The target is the abortive infection bacteriophage resistance protein from Pasteurellaceae, possibly a single domain of it.

Target sequence: MYKLYIFDKKLRLLLLDIIERLEINIRTIIAHEIAKQFNIDENTLRNWLNEINIIRNLSAHHSRVWNKSFTDIAIPDFSNPNLSKFKKANAYFSKVALEQKARSRIFGRIAVLWYLVSQTSKNYHWLDKFGELLKDFPDVPNAKIELMGISDSNLALIYNS

Starting binder: HSDAGLTPEERTARFDYRIYLLQEILQVQIQLKEAPPGDTERRRRLERRLQQYIDEFQRSFQP

Every structure and effect described here comes from a model's prediction and scoring of the interface, not from measurement.

What does isoleucine in place of Phe61, in the binder's second helix, do? The variant scores below the starting design, which remains the template for further mutations. The ring lay against the target's Glu23 and Arg27, whereas isoleucine touches only Arg27, so lost coverage may be the cause.

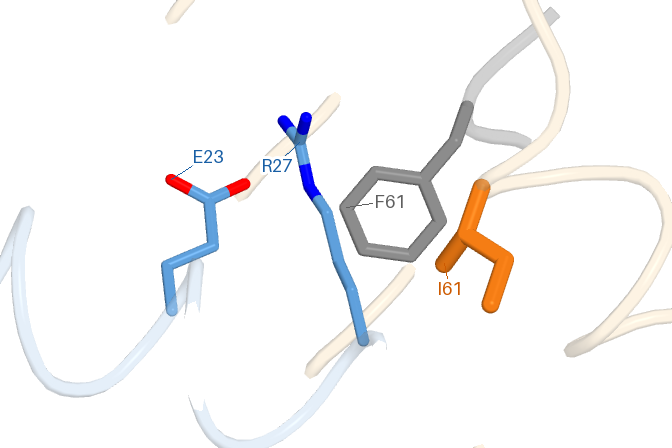
Isoleucine (orange) in place of Phe61 (gray), with the target's Glu23 and Arg27 (blue). In every panel, a dashed line is a polar contact in that particular model; the text counts only contacts that most of the models share.

How does the first helix take isoleucine in place of Thr12 and methionine in place of Ile30? The variant is much less likely to bind, by the model, which cannot place it reliably. Threonine hydrogen-bonded to the target's Arg56, as isoleucine's side chain cannot, and Ile30 touched the target's Glu42 and Asn43. Either mutation could be responsible.

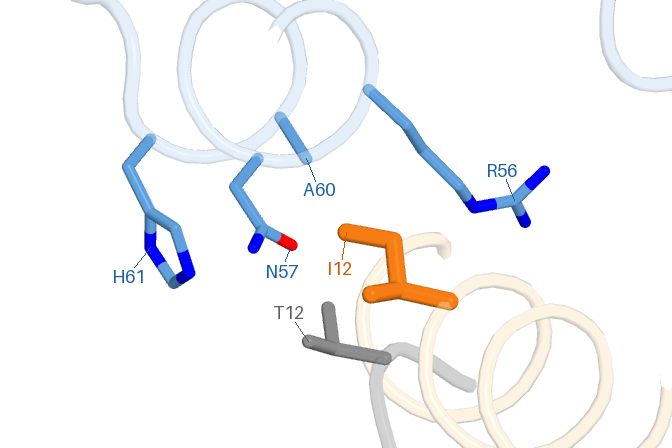
Isoleucine in place of Thr12, with target Arg56, Asn57, Ala60 and His61.

What about isoleucine in place of Gln62, in the binder's tail? It scores about level with the template and is not kept. Glutamine only grazed the target's Arg27, and isoleucine finds no lasting partner, so little seems at stake here.

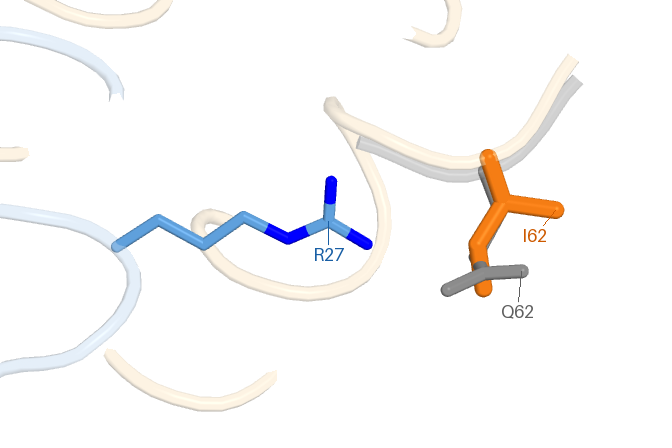
Isoleucine in place of Gln62, with target Arg27.

What follows from tryptophan in place of Phe15 and isoleucine in place of Leu26? The pair is predicted to destabilize the complex greatly, leaving no dependable arrangement. Both original residues are well surrounded: Phe15 by the target's Ile19, Glu23, Asn53 and Arg56, and Leu26 by its Ile34, Glu42, Leu45 and Arg46. Such sites may tolerate little change of shape.

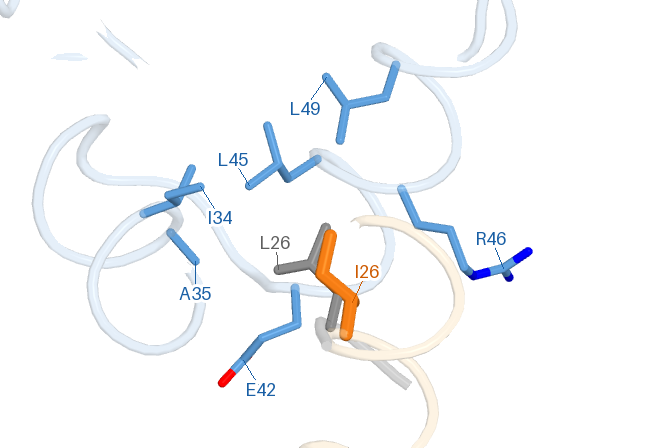
Isoleucine in place of Leu26, with target Ile34, Ala35, Glu42, Leu45, Arg46 and Leu49.

And proline in place of Leu26? This scores far below the template, with its position on the target uncertain. Proline lacks leucine's reach and a backbone NH, so it probably both empties the site and distorts the first helix.

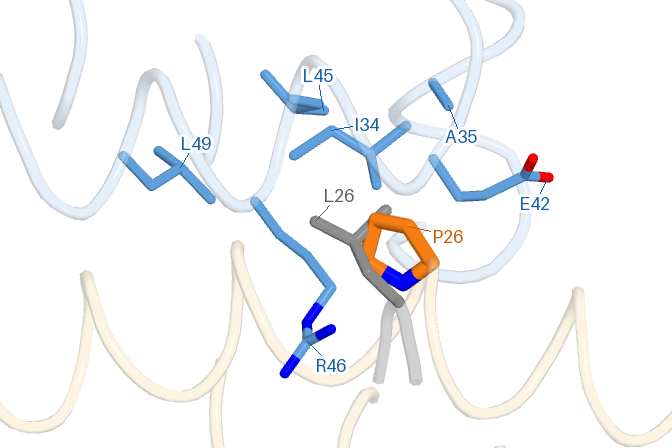
Proline in place of Leu26, overlaid on the earlier pose, with target Ile34, Ala35, Glu42, Leu45, Arg46 and Leu49.

How does the binder fare with leucine in place of Lys33 and lysine in place of Phe61? The modelled interaction gets much weaker, and no convincing complex emerges. Leucine cannot reproduce Lys33's salt bridge to the target's Glu42, while the new lysine trades a ring for a positive charge near the target's Arg27. Either could hurt.

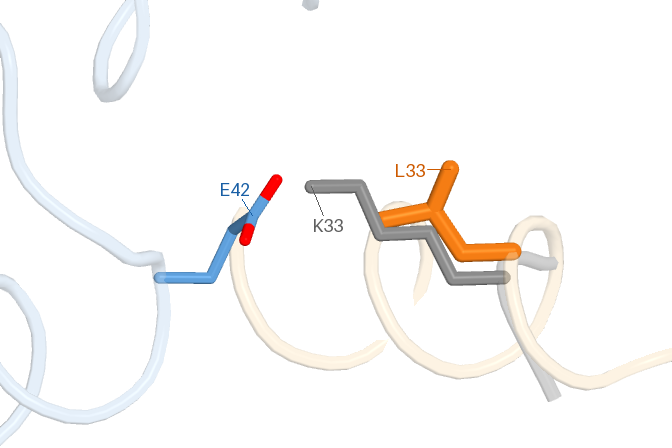
Leucine in place of Lys33, overlaid on the earlier pose, with target Glu42.

What happens with glutamate in place of Phe15 and methionine in place of Gln23? The variant scores far below the template and cannot be positioned with confidence. Glutamate would bring negative charge near the target's Ile19 and Glu23, and methionine gives up glutamine's hydrogen bond to the backbone of target Arg46. Their effects cannot be separated.

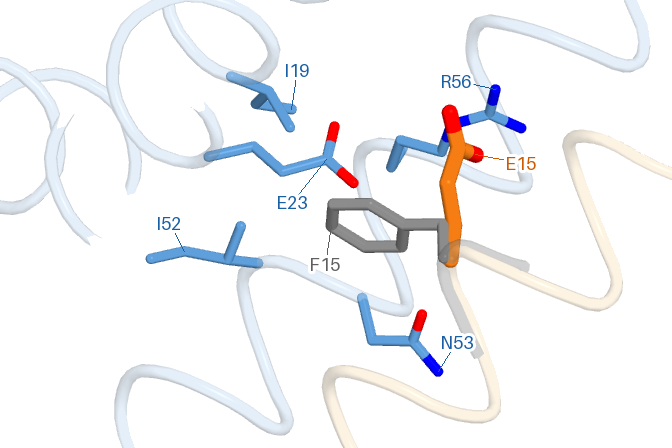
Glutamate in place of Phe15, overlaid on the earlier pose, with target Ile19, Glu23, Ile52, Asn53 and Arg56.

What does isoleucine in place of Leu26 do alone? It is predicted to destabilize the complex sharply. It still touches the target's Glu42, Leu45 and Arg46 but misses Ile34, suggesting that branching next to the backbone fits this site poorly. This mutation could by itself account for the earlier result with tryptophan at binder position 15.

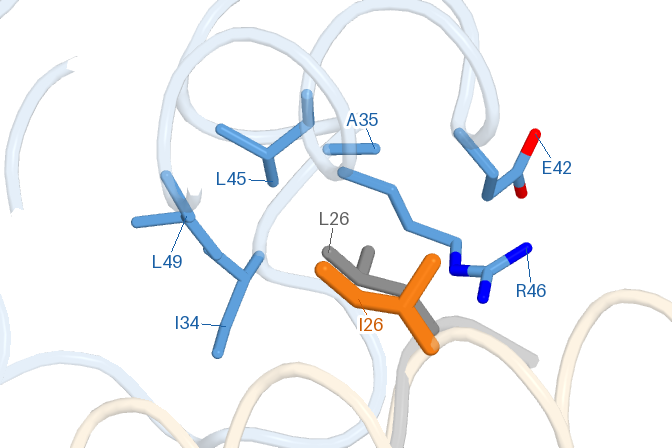
Isoleucine in place of Leu26, with target Ile34, Ala35, Glu42, Leu45, Arg46 and Leu49.

How about leucine in place of Gln29, in the first helix? By the model, binding becomes far less likely, and the binder's placement is unresolved. Glutamine hydrogen-bonded to the backbone of His32 in a target loop, a potentially important link that leucine's side chain cannot make.

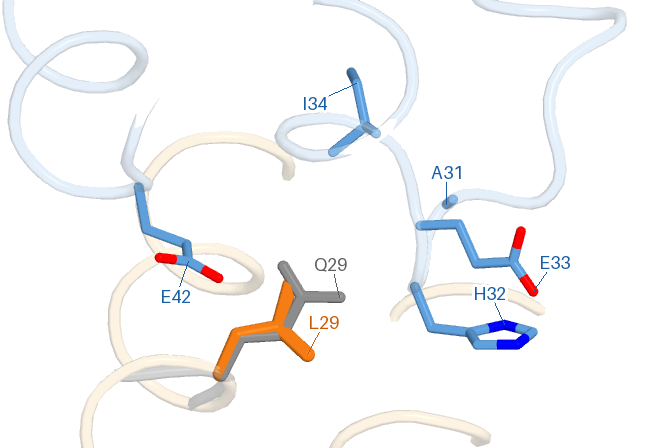
Leucine in place of Gln29, overlaid on the earlier pose, with target Ala31, His32, Glu33, Ile34 and Glu42.

What comes of lysine in place of Gln23 and arginine in place of Gln29? The modelled interaction gets stronger, and this variant becomes the template. Lysine gives up packing on the target's Leu49 but hydrogen-bonds to its Asn50, with a backbone hydrogen bond still linking it to Arg46. Arginine preserves the bond to target His32 and adds a salt bridge to Glu42. Both long donors plausibly help.

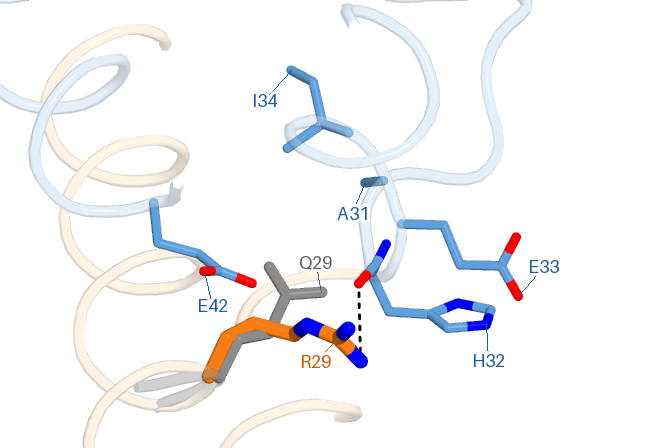
Arginine in place of Gln29, with target Ala31, His32, Glu33, Ile34 and Glu42.

What is the effect of asparagine in place of Asp16 and glutamate in place of Gln58? The variant scores below the new template. Aspartate hydrogen-bonded to the target's Asn53 and Asn57, whereas the neutral amide keeps only Asn57. Glutamine just brushed the target, and glutamate makes no consistent contact. The missing bond is a plausible but unisolated cause.

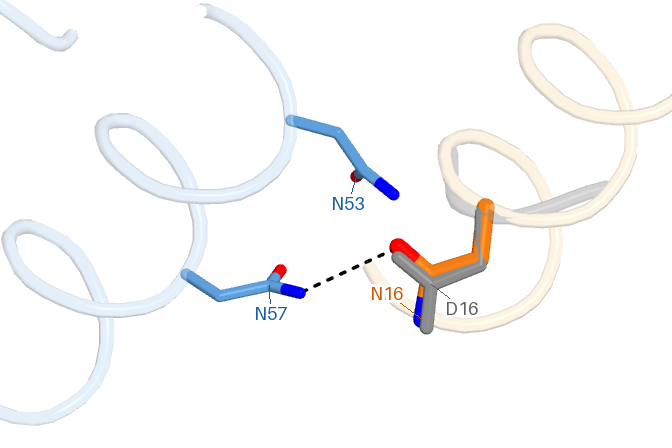
Asparagine in place of Asp16, with target Asn53 and Asn57.

And tyrosine in place of Thr12, with threonine in place of Ile54? Together they are predicted to destabilize the complex severely. Tyrosine rests against the target's His61 but forfeits the hydrogen bond to Arg56, and the binder's Asp16 loses its bond to target Asn57. On the second helix, the smaller threonine drops isoleucine's contact with target His32.

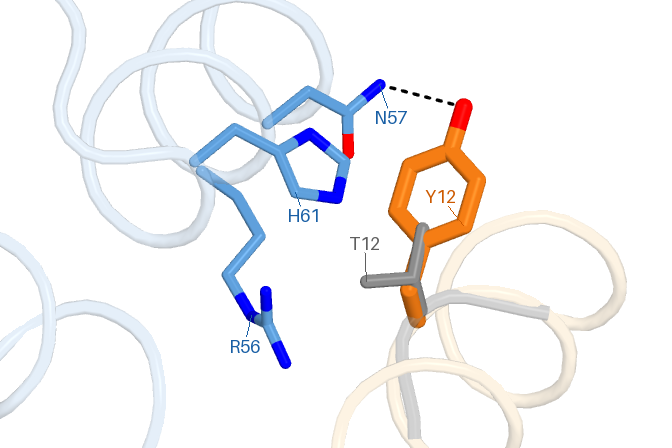
Tyrosine in place of Thr12, with target Arg56, Asn57 and His61.

What does leucine in place of Ser2, in the binder's opening loop, bring? This variant is more likely to bind, by the model, and becomes the template. Serine had no regular partner, while leucine lies against the target's Glu20 and Glu23. It probably extends the interface by covering the nonpolar stems of these charged side chains.

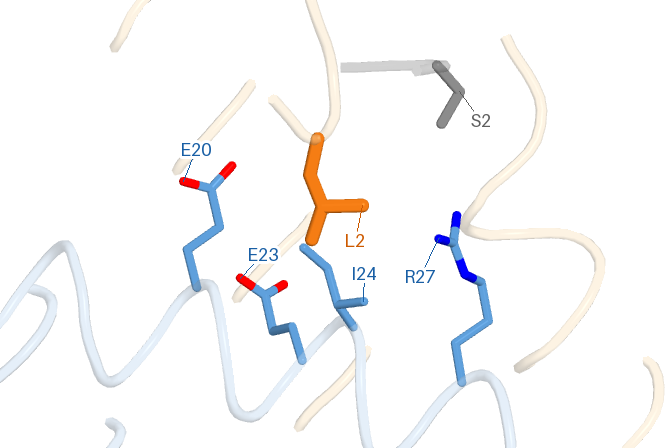
Leucine in place of Ser2, the old binder overlaid on the new pose, with target Glu20, Glu23, Ile24 and Arg27.

How do leucine in place of Ile19 and tryptophan in place of Phe57 compare with the template? The modelled interaction gets weaker. Leucine keeps isoleucine's target partners, Leu49 and Asn53. The larger ring stays on target Ile26 but exchanges Ile30 for Ala31, and the binder's Leu26 loses target Ile34. The extra bulk may shift the fit, though neither mutation is tested alone.

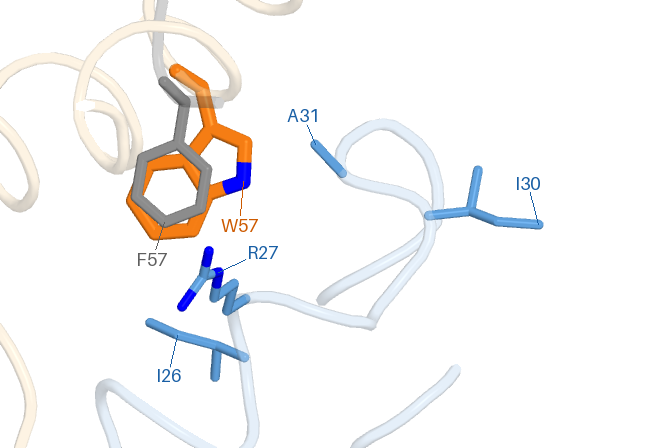
Tryptophan in place of Phe57, with target Ile26, Arg27, Ile30 and Ala31.

What results from valine in place of Leu22 and tyrosine in place of Gln58? The pair is predicted to stabilize the complex and is carried into the template. The shorter valine keeps the target's Leu49 but loses its Ile26. Glutamine touched target Ile30 and hydrogen-bonded to the Arg27 backbone, whereas tyrosine packs against both residues. The binder's Arg29 also gains a hydrogen bond to the backbone of target Ala31.

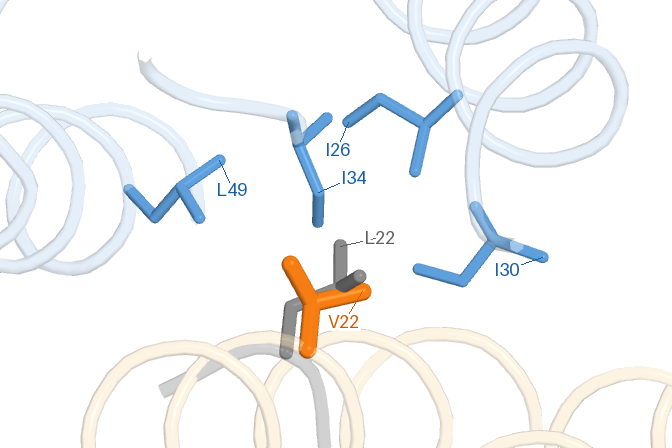
Valine in place of Leu22, with target Ile26, Ile30, Ile34 and Leu49.

What about leucine in place of Tyr58? It scores far below the template, so tyrosine stays. Leucine scarcely reaches the target's Arg27 and loses Ile30, while the binder's Leu26 slips off target Ile34. The broad ring therefore seems important, at least alongside the binder's Val22.

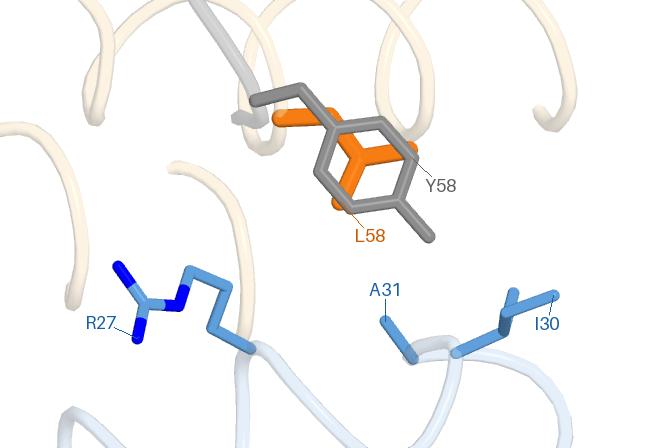
Leucine in place of Tyr58, with target Arg27, Ile30 and Ala31.

The best design carries Leu2, Val22, Lys23, Arg29 and Tyr58. It scores far above the start, with a confidently predicted interface.

Final binder: HLDAGLTPEERTARFDYRIYLVKEILQVRIQLKEAPPGDTERRRRLERRLQQYIDEFYRSFQP

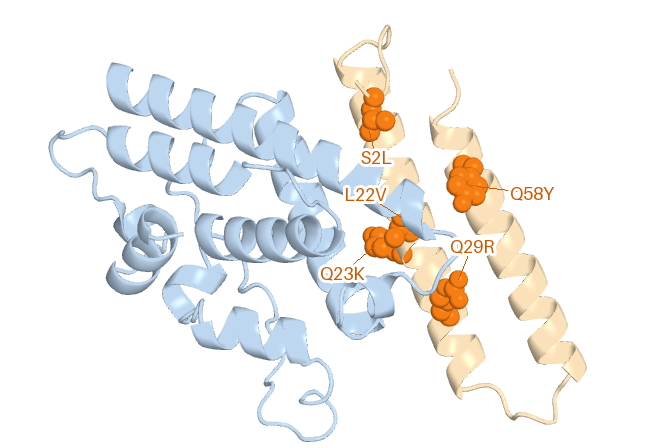
The final complex, with the target pale blue, the binder pale orange and side chains that differ from the start as orange spheres.

Against this target, the predictions favor a first helix that combines close packing with polar links. Binder position 26 prefers leucine, reaching the target's Ile34 and Leu45, and position 29 suits a long hydrogen-bond donor for the backbone around target His32. The binder's Phe15 sits against target Ile19, and its Ile19 and Val22 cover target Leu49. Binder Thr12, Asp16, Lys23 and Lys33 pair with target Arg56, Asn53 and Asn57, Asn50, and Glu42, respectively, though none is tested singly.

On the second helix, the predictions favor rings at positions 57, 58 and 61 over the target's Ile26, Arg27 and Ile30, and in the opening loop, leucine at position 2 against target Glu20 and Glu23. The clearest things to avoid in the binder are isoleucine or proline at 26, leucine at 29 or 58, and isoleucine at 61.